Designing a minibinder for a putative pre-16S rRNA nuclease

An arginine at the start of a strand, directly after another arginine in a loop, marks this site on the putative pre-16S rRNA nuclease from the Parcubacteria group. The binder is a helical protein of 65 residues. All structures and binding effects here are inferred by computation rather than observed.

Target sequence: MEKMRYLGIDYGLRRIGVAVSDKEGRIAFPHSTIRREGDEDALQEIAALAKRENAEALVMGVPLAFSGDETEVSVAARAFGARLKGVADMPIFFENEVLTTRMARASGADTEHKDQSAAAIILQSYLDRTNQEERIKNQE

Starting binder: HYNMEEFLELSEKIFKAFMASGKPSTIENVVDFVEKYLKENGIEVDDEIEEFLEQRVVELVEQAQ

Backbone model:
């Protein structure tokens, strides 16, 4: 895993959650929530935030149906991400999130992590997976 | 006080109300309808639940087409 700062994005239809990692891309922290009044304003706000936080890459959640299938919301999220990549001029990685996961957080089923934002959880999951893959690769 | 089954039931109620409204089935119309429905029925939920309801109703509307 490259040692860089990441910005985590929890895509929503009205709200976009933002998380940021440490400078070495190991630990995710909640940052802010952007109310989405229109796509262009949200894209510019995220890009400006990425620059202020010295982020070098983006990790964005893509909501999936209960079944795990892509939906109209998933298509919208990926299109938003593609535009964000261009506006922010940095790489973007996608992390799928099945809608049942959002429901579980909303219902309070994950009370042990109630201090964590969805954006931070998404970003941390990406960082953990990438870090674990590097550890396995190096265990030769 | 809402559990996962109650969220699912609420999303189905909102979906049925949306379909009965005759409004065009766009994401924007669904999201606006969900917000109005919750306000008019005095249903107070946090942002995470509201986002779930919005995404779920969009999914249900898509499946109905």
């Amino acid at each position: 895993m490259e040692k860089m700062r990441y910005l985590g994005i929890d895509y929503g239809l009205r709200r976009i959650g933002v998380a940021v990692s440490d400078k070495e891309g190991r630990i995710a922290f909640p940052h802010s929530t952007i109310r989405r009044e229109g796509d262009e304003d949200a894209l510019q706000e995220i890009a400006a935030l990425a620059k202020r936080e010295n982020a070098e890459a983006l990790v964005m959640g893509v909501p999936l149906a209960f079944s795990g299938d892509e939906t109209e919301v998933s298509v919208a999220a990926r299109a938003f991400g593609a535009r964000l990549k261009g506006v922010a001029d940095m790489p973007i990685f996608f992390e799928n999130e099945v809608l049942t996961t959002r429901m579980a957080r909303a219902s309070g089923a994950d009370t042990e992590h109630k201090d964590q934002s969805a954006a931070a959880i998404i970003l941390q999951s990406y960082l953990d997976r990438t870090n674990q893959e590097e550890r396995i690769k190096n265990q030769e | 006080h809402y559990n996962m089954e109650e969220f699912l039931e609420l999303s189905e109620k909102i979906f049925k109300a949306f379909m009965a409204s005759g409004k065009p089935s766009t994401i924007e119309n669904v999201v606006d309808f969900v917000e109005k429905y919750l306000k008019e029925n005095g249903i107070e939920v946090d942002d995470e639940i509201e986002e779930f309801l919005e995404q779920r109703v969009v999914e249900l509307v898509e499946q109905a087409q």

Each candidate makes replacements in the parent, the best binder so far.

Binder Glu48 forms salt bridges with target Arg102 and Arg105, and binder Glu59 rests on target Ala65. Does E48L/E59M improve predicted binding, or is it a liability?

Prediction: It is a major liability. No reliable binding arrangement emerges. Removing the salt bridges may contribute, but the two replacements cannot be separated.

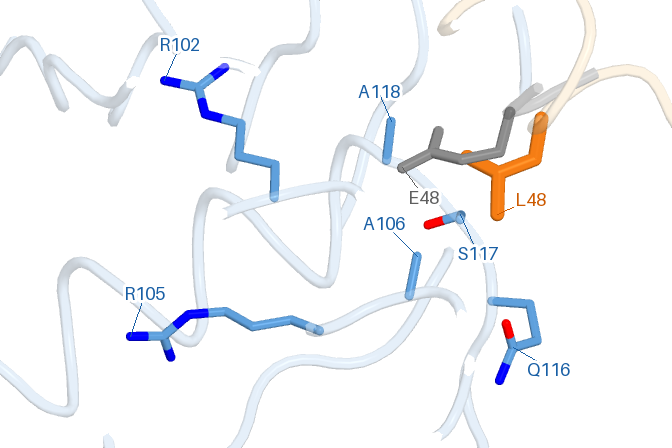
E48L, with the old side chain gray, the new one orange, and target residues including Arg102 and Arg105 blue. These views use one predicted model apiece and draw its polar contacts as dashes; the text counts only contacts that most of the models share.

Binder Glu35 pairs with target Arg14, as Glu48 does with target Arg102 and Arg105. Is E35K/E48Q predicted to strengthen or weaken binding?

Prediction: It weakens binding greatly. The binder again cannot be placed with confidence, plausibly because reversing one negative charge and neutralising another suits these arginines poorly.

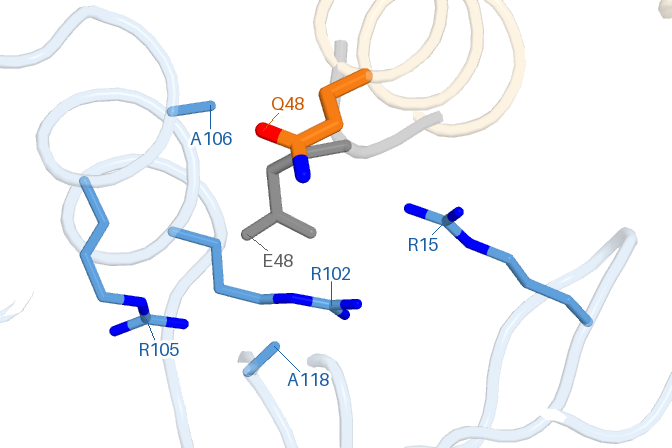
E48Q near target Arg15, Arg102 and Arg105.

Binder Gln55, in the third helix, touches target Leu13, Pro63, Val73 and Leu99. Is Q55I harmful or helpful?

Prediction: Harmful, apparently. Isoleucine keeps the other contacts but no longer reaches Leu13, perhaps leaving that hydrophobic side chain less covered.

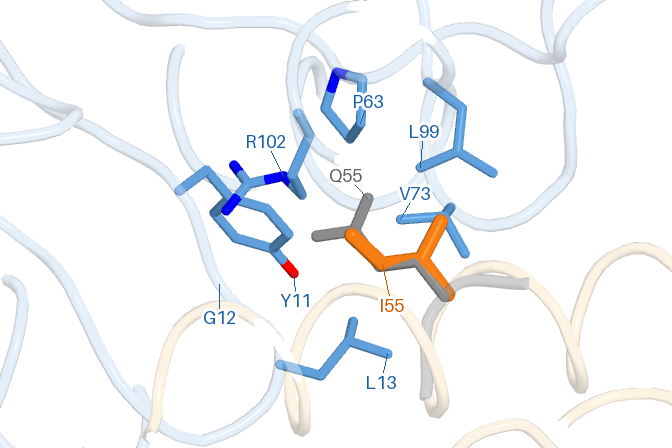
Q55I among target Leu13, Pro63, Val73 and Leu99.

Binder Glu54 forms a salt bridge with target Arg15, beside Gln55 on its hydrophobic patch. What does E54F/Q55I do to modelled binding?

Prediction: It strengthens binding, and this candidate becomes the parent. Phe54 lies against target Leu13 and Arg14, and Ile55 against target Pro63 and Leu99. Since Q55I alone is unfavorable, the gain points to Phe54, whose ring may cover the leucine that Ile55 leaves.

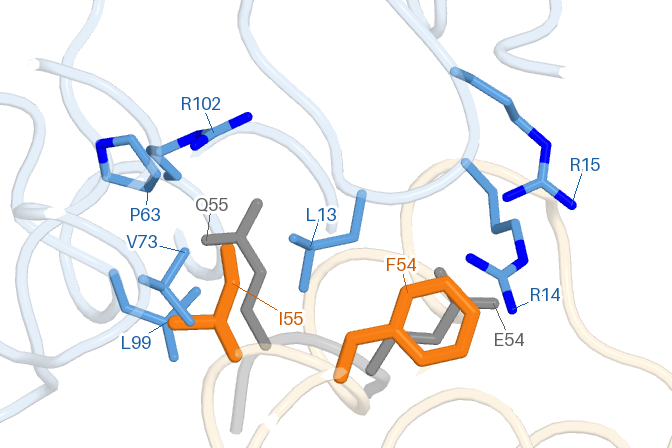
E54F/Q55I with target Leu13, Arg14, Pro63 and Leu99.

Binder Val31 touches target Leu13 and Arg14, Glu35 pairs with that arginine, and Phe52 meets target Leu99, Arg102, Met103 and Ala106. How might V31E/E35D/F52M affect recognition of the target?

Prediction: Recognition suffers badly. Glu31 touches only Leu13, Asp35 keeps the salt bridge without the packing, and Met52 misses Ala106. Binder Asp32 and Glu50 also lose salt bridges. A charge placed against leucine is one possible cost.

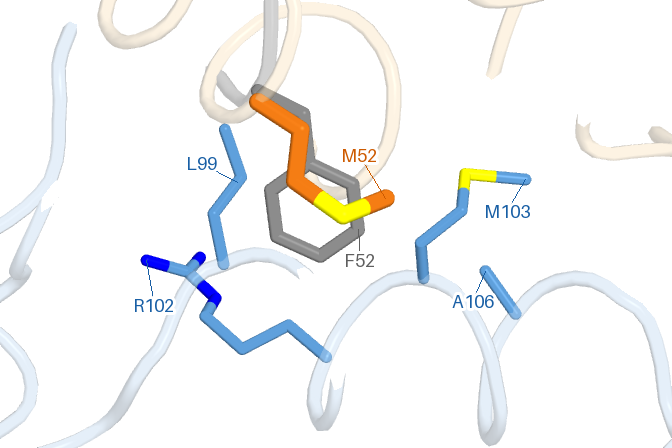
F52M beside target Leu99, Arg102, Met103 and Ala106.

Binder Phe52 faces that same helical stretch, from target Leu99 to Ala106. Does F52N improve predicted binding, or is it a liability?

Prediction: It improves binding and is carried forward. Asn52 still touches target Leu99 and Met103 and hydrogen-bonds to Arg102, while binder Phe7 and Arg56 gain contact with Leu99. A compact polar group may satisfy the arginine while letting neighbours close in.

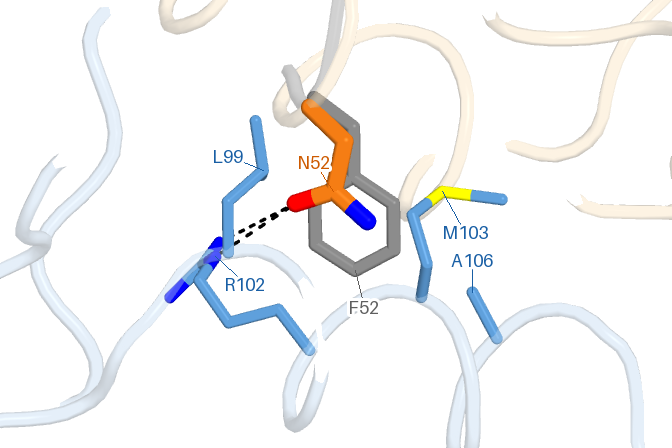
F52N beside target Leu99, Arg102 and Met103.

Binder Glu35 and Glu50 pair with target Arg14 and Arg15 respectively, and Phe54 covers target Leu13 and Arg14. Is E35F/E50R/F54Y expected to strengthen or weaken binding?

Prediction: It weakens binding. Tyr54 keeps the ring's contacts, but Phe35 finds no lasting partner, Arg50 sits near Arg15, and binder Glu51 loses its bridge to that arginine. Poorer charge matching is a likely cause.

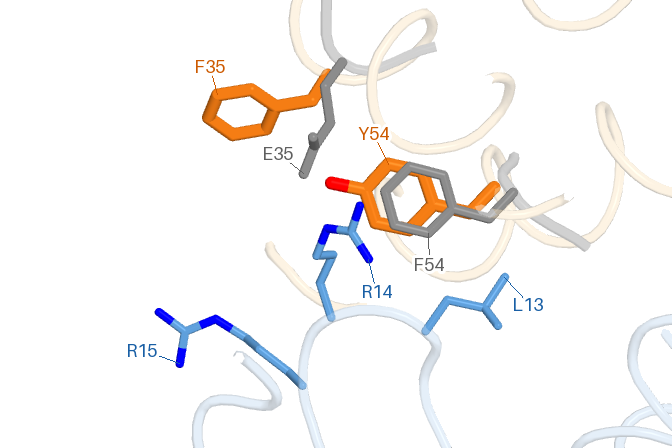
E35F/F54Y near target Leu13, Arg14 and Arg15.

Binder Asp32 pairs with target Arg14, Val58 touches target Val73, and Glu59 meets target Ala65 and Thr71. Is D32E/V58A/E59Y harmful or helpful?

Prediction: Neither, apparently, so the parent stays. Glu32 and Ala58 only graze their partners, while Tyr59 keeps both. New contacts from binder Phe7 to target Phe66 and binder Ile27 to target Val73 may compensate.

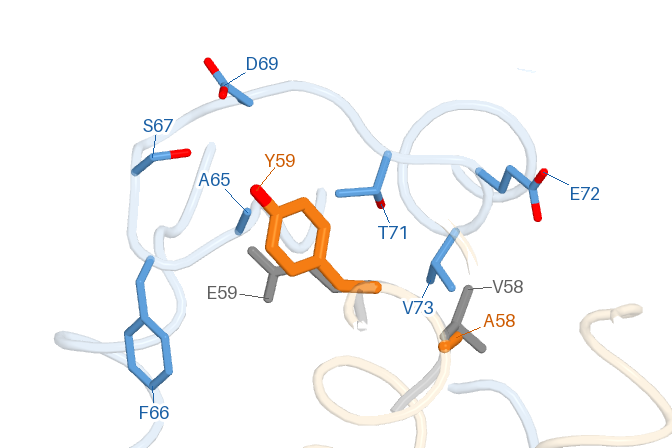
V58A/E59Y with target Ala65, Thr71 and Val73.

Binder Glu48 pairs with target Arg105, and Glu50 and Glu51 with target Arg15. Glu51 also hydrogen-bonds to the target backbone from Leu13 to Arg15. What does E48D/E50N/E51W do to modelled binding?

Prediction: It weakens binding sharply. Asp48 lies near the like-charged target Asp10, Asn50 disengages, and Trp51 leans on target Tyr11, Gly12, Leu13 and Val73. That packing probably cannot repay the lost polar bonds.

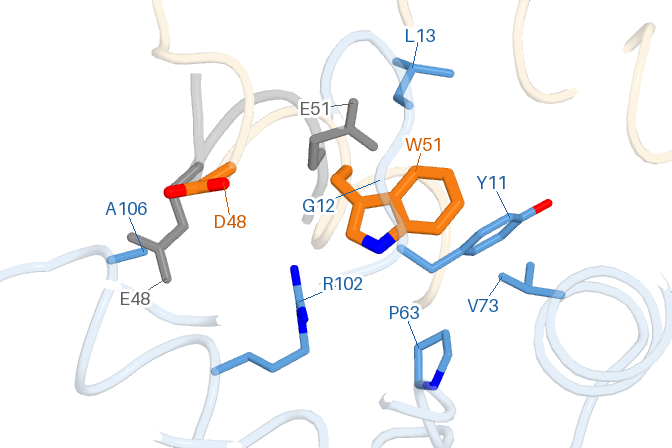
E48D/E51W with target Tyr11, Gly12, Leu13 and Arg102.

Binder Tyr2 brushes target Met103 and Ser107, while Glu35 pairs with target Arg14. How might Y2M/E35S affect recognition?

Prediction: Recognition looks essentially the same, and the parent is kept. Met2 remains peripheral, and Ser35 hydrogen-bonds to Arg14, perhaps standing in for the salt bridge.

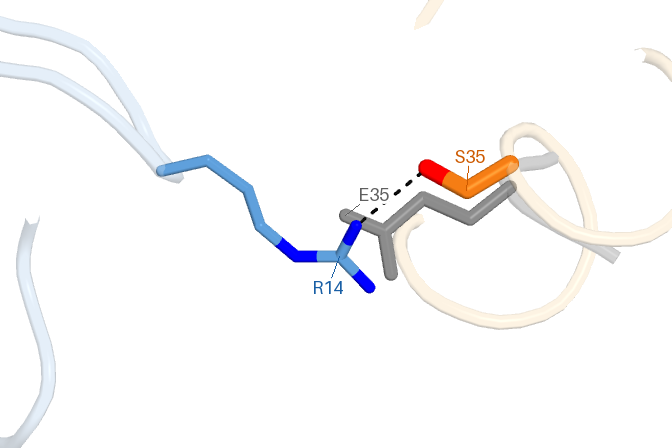
E35S beside target Arg14.

Binder Glu50 pairs with target Arg15, and Phe54 lies on target Leu13 and Arg14. Does E50K/F54L improve predicted binding, or is it a liability?

Prediction: It is a serious liability. Leu54 keeps both partners, but Lys50 makes no stable contact, and binder Glu51 also loses its bridge to Arg15. The charge reversal, the missing ring or both may be responsible.

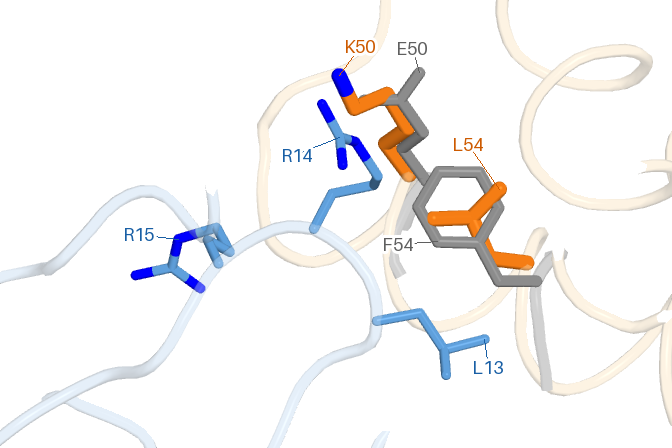
E50K/F54L near target Leu13, Arg14 and Arg15.

Binder Glu51 touches target Gly12, bonds to the following backbone and pairs with target Arg15. Is E51Y predicted to strengthen or weaken binding?

Prediction: It weakens binding. Tyr51 bonds to the backbone of target Tyr11 and touches target Gly12, Leu13, Pro63, Val73 and Arg102, but binder Ile27 and Val31 lose Leu13. A carboxylate seems to fit this loop better than a bulky ring, since it can accept several hydrogen bonds while balancing the arginine.

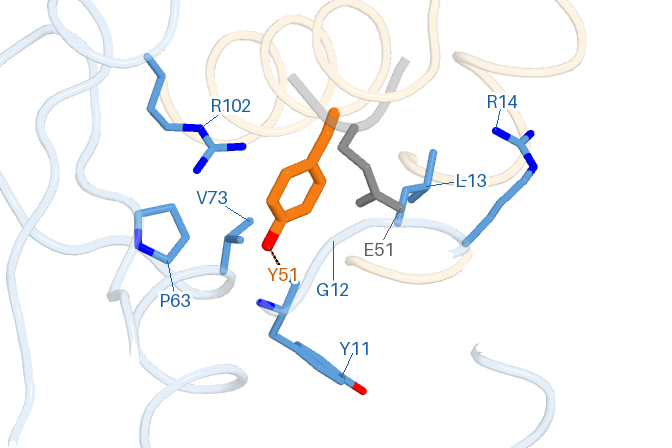
E51Y among target Tyr11, Gly12, Leu13 and Pro63.

Binder Asp47 pairs with target Arg15 and Arg35, Ile49 touches target Met103, and Phe54 covers target Leu13 and Arg14. Is D47E/I49W/F54Y harmful or helpful?

Prediction: Harmful, apparently. The new side chains keep these partners except Arg35, and binder Glu51 loses its bridge to Arg15. Reduced charge pairing may matter, though no single replacement can be blamed.

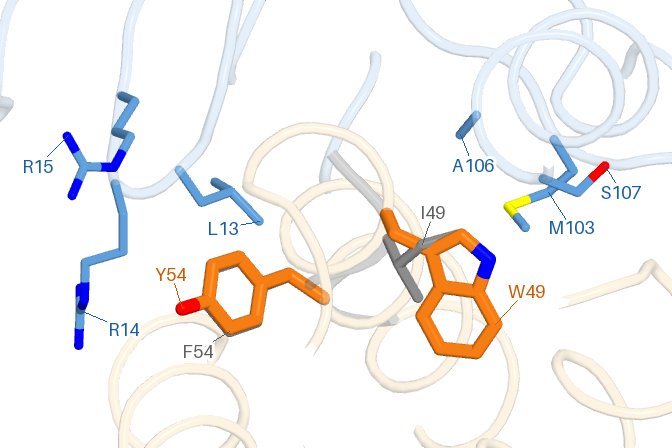
I49W/F54Y with target Leu13, Arg14 and Met103.

Binder Glu35 pairs with target Arg14, and Asn52 hydrogen-bonds to target Arg102. What does E35Q/N52Y do to modelled binding?

Prediction: It weakens binding. Gln35 hydrogen-bonds to Arg14, while Tyr52 packs much as phenylalanine did, without the bond to Arg102. Because a neutral serine is tolerated at binder position 35, the returning ring is the likelier cause.

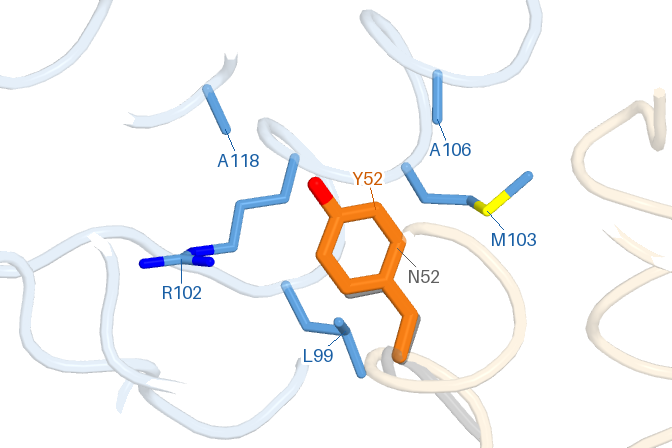
N52Y beside target Leu99, Arg102, Met103 and Ala106.

Binder Pro24 sits in a loop with no persistent target contact. How might P24E affect recognition?

Prediction: Recognition looks about the same, and the replacement is not kept. Glu24 has no regular partner either, which probably explains the indifference.

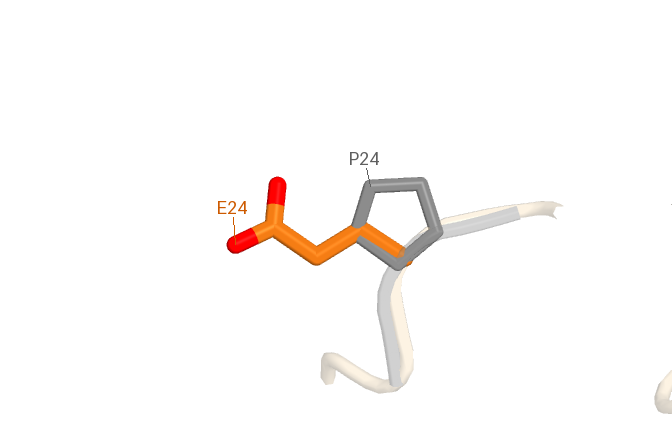
P24E, with no target residue close enough to draw.

Binder Glu50 bridges to target Arg15, with Phe54 against target Leu13 and Arg14. Does E50D/F54L improve predicted binding, or is it a liability?

Prediction: It is a liability. Leu54 keeps its partners, but Arg15 loses binder Asp47 and Asp50 and pairs with binder Glu48. Aspartate may be too short despite its charge, and leucine may cover less than the ring.

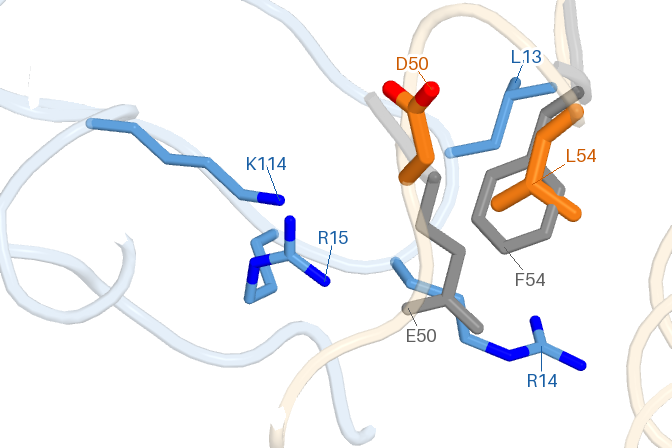
E50D/F54L near target Leu13, Arg14 and Arg15.

Binder His1 has no regular partner, Arg56 lies against target Phe66 and Leu99, and Val58 touches target Val73. Is H1Q/R56F/V58M expected to strengthen or weaken binding?

Prediction: It strengthens binding, and all three replacements enter the parent. Phe56 and Met58 keep the same partners, binder Ile27 regains Val73, and Gln1 skims target Ser107 and Gly108. Better hydrophobic packing is a plausible reason, though the individual contributions are unknown.

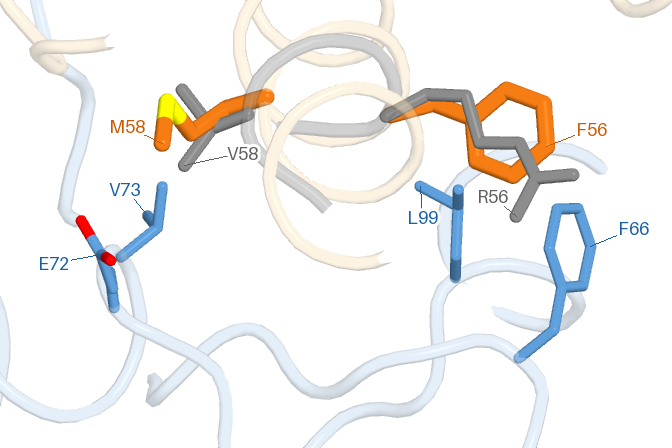
R56F/V58M with target Phe66, Val73 and Leu99.

Binder Val31, in the second helix, rests on target Leu13 and Arg14. Is V31L harmful or helpful?

Prediction: Very harmful, apparently. Leu31 keeps both contacts, but binder Ile27 loses target Leu13 and Val73, and binder Glu35 stops packing against Arg14. Despite some new contacts elsewhere, the larger side chain may wedge this helix out of position.

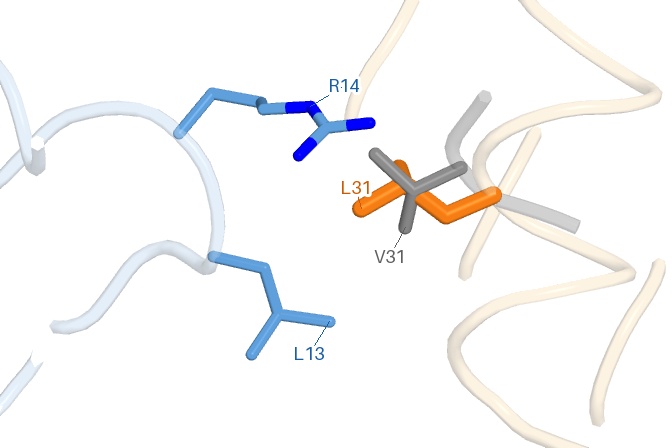
V31L beside target Leu13 and Arg14.

Binder Glu51 holds the target backbone from Leu13 to Arg15, Asn52 bonds to target Arg102, and Glu59 touches target Ala65. What does E51R/N52H/E59N do to modelled binding?

Prediction: It weakens binding severely. No dependable complex emerges, so contacts cannot explain the result, although a positive charge near target Arg15 is a reasonable suspect.

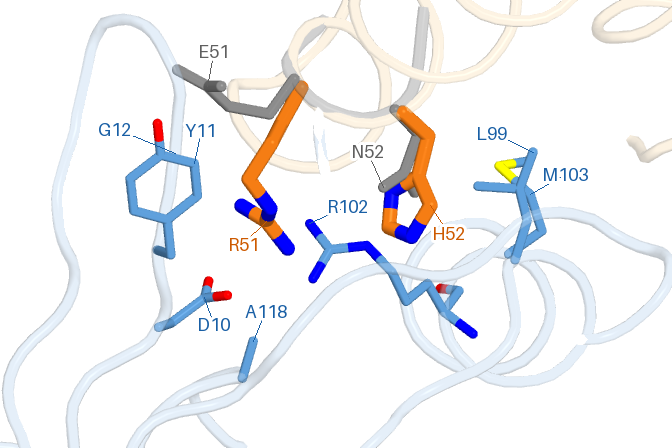
E51R/N52H laid onto the parent's pose, near target Asp10, Gly12 and Arg102.

The best design carries H1Q/F52N/E54F/Q55I/R56F/V58M. It is predicted to bind far better than the starting binder, and its interface is modelled with confidence.

Final binder: QYNMEEFLELSEKIFKAFMASGKPSTIENVVDFVEKYLKENGIEVDDEIEENLFIFVMELVEQAQ

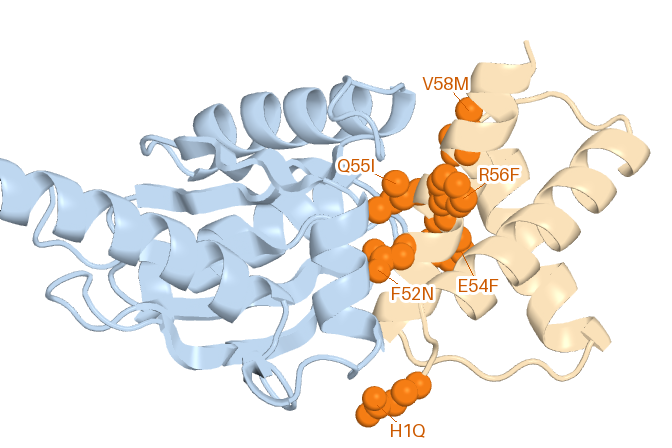
The final complex, with the target pale blue, the binder pale orange and the side chains that differ from the start as orange spheres.

The predictions favor a binder that meets this target's arginines with acidic or polar groups. Binder Glu51 engages the target backbone from Leu13 to Arg15, and joins binder Asp47 and Glu50 around Arg15. Binder Asp32 and Glu35 face target Arg14 and seem more tolerant of change. At binder position 52, a small hydrogen-bonding asparagine is preferred to an aromatic ring beside target Arg102.

Elsewhere they favor hydrophobic side chains of suitable size: binder Val31 and Phe54 on target Leu13 and Arg14, and, as parts of favorable combinations, binder Ile55 on target Pro63, Phe56 on target Phe66 and Leu99, and Met58 on target Val73. They argue against enlarging binder Val31, putting a ring at position 51, or introducing Ile55 without Phe54. Every candidate that replaces binder Glu48 or Glu50 also fares worse, always alongside other replacements, so keeping both is the cautious choice.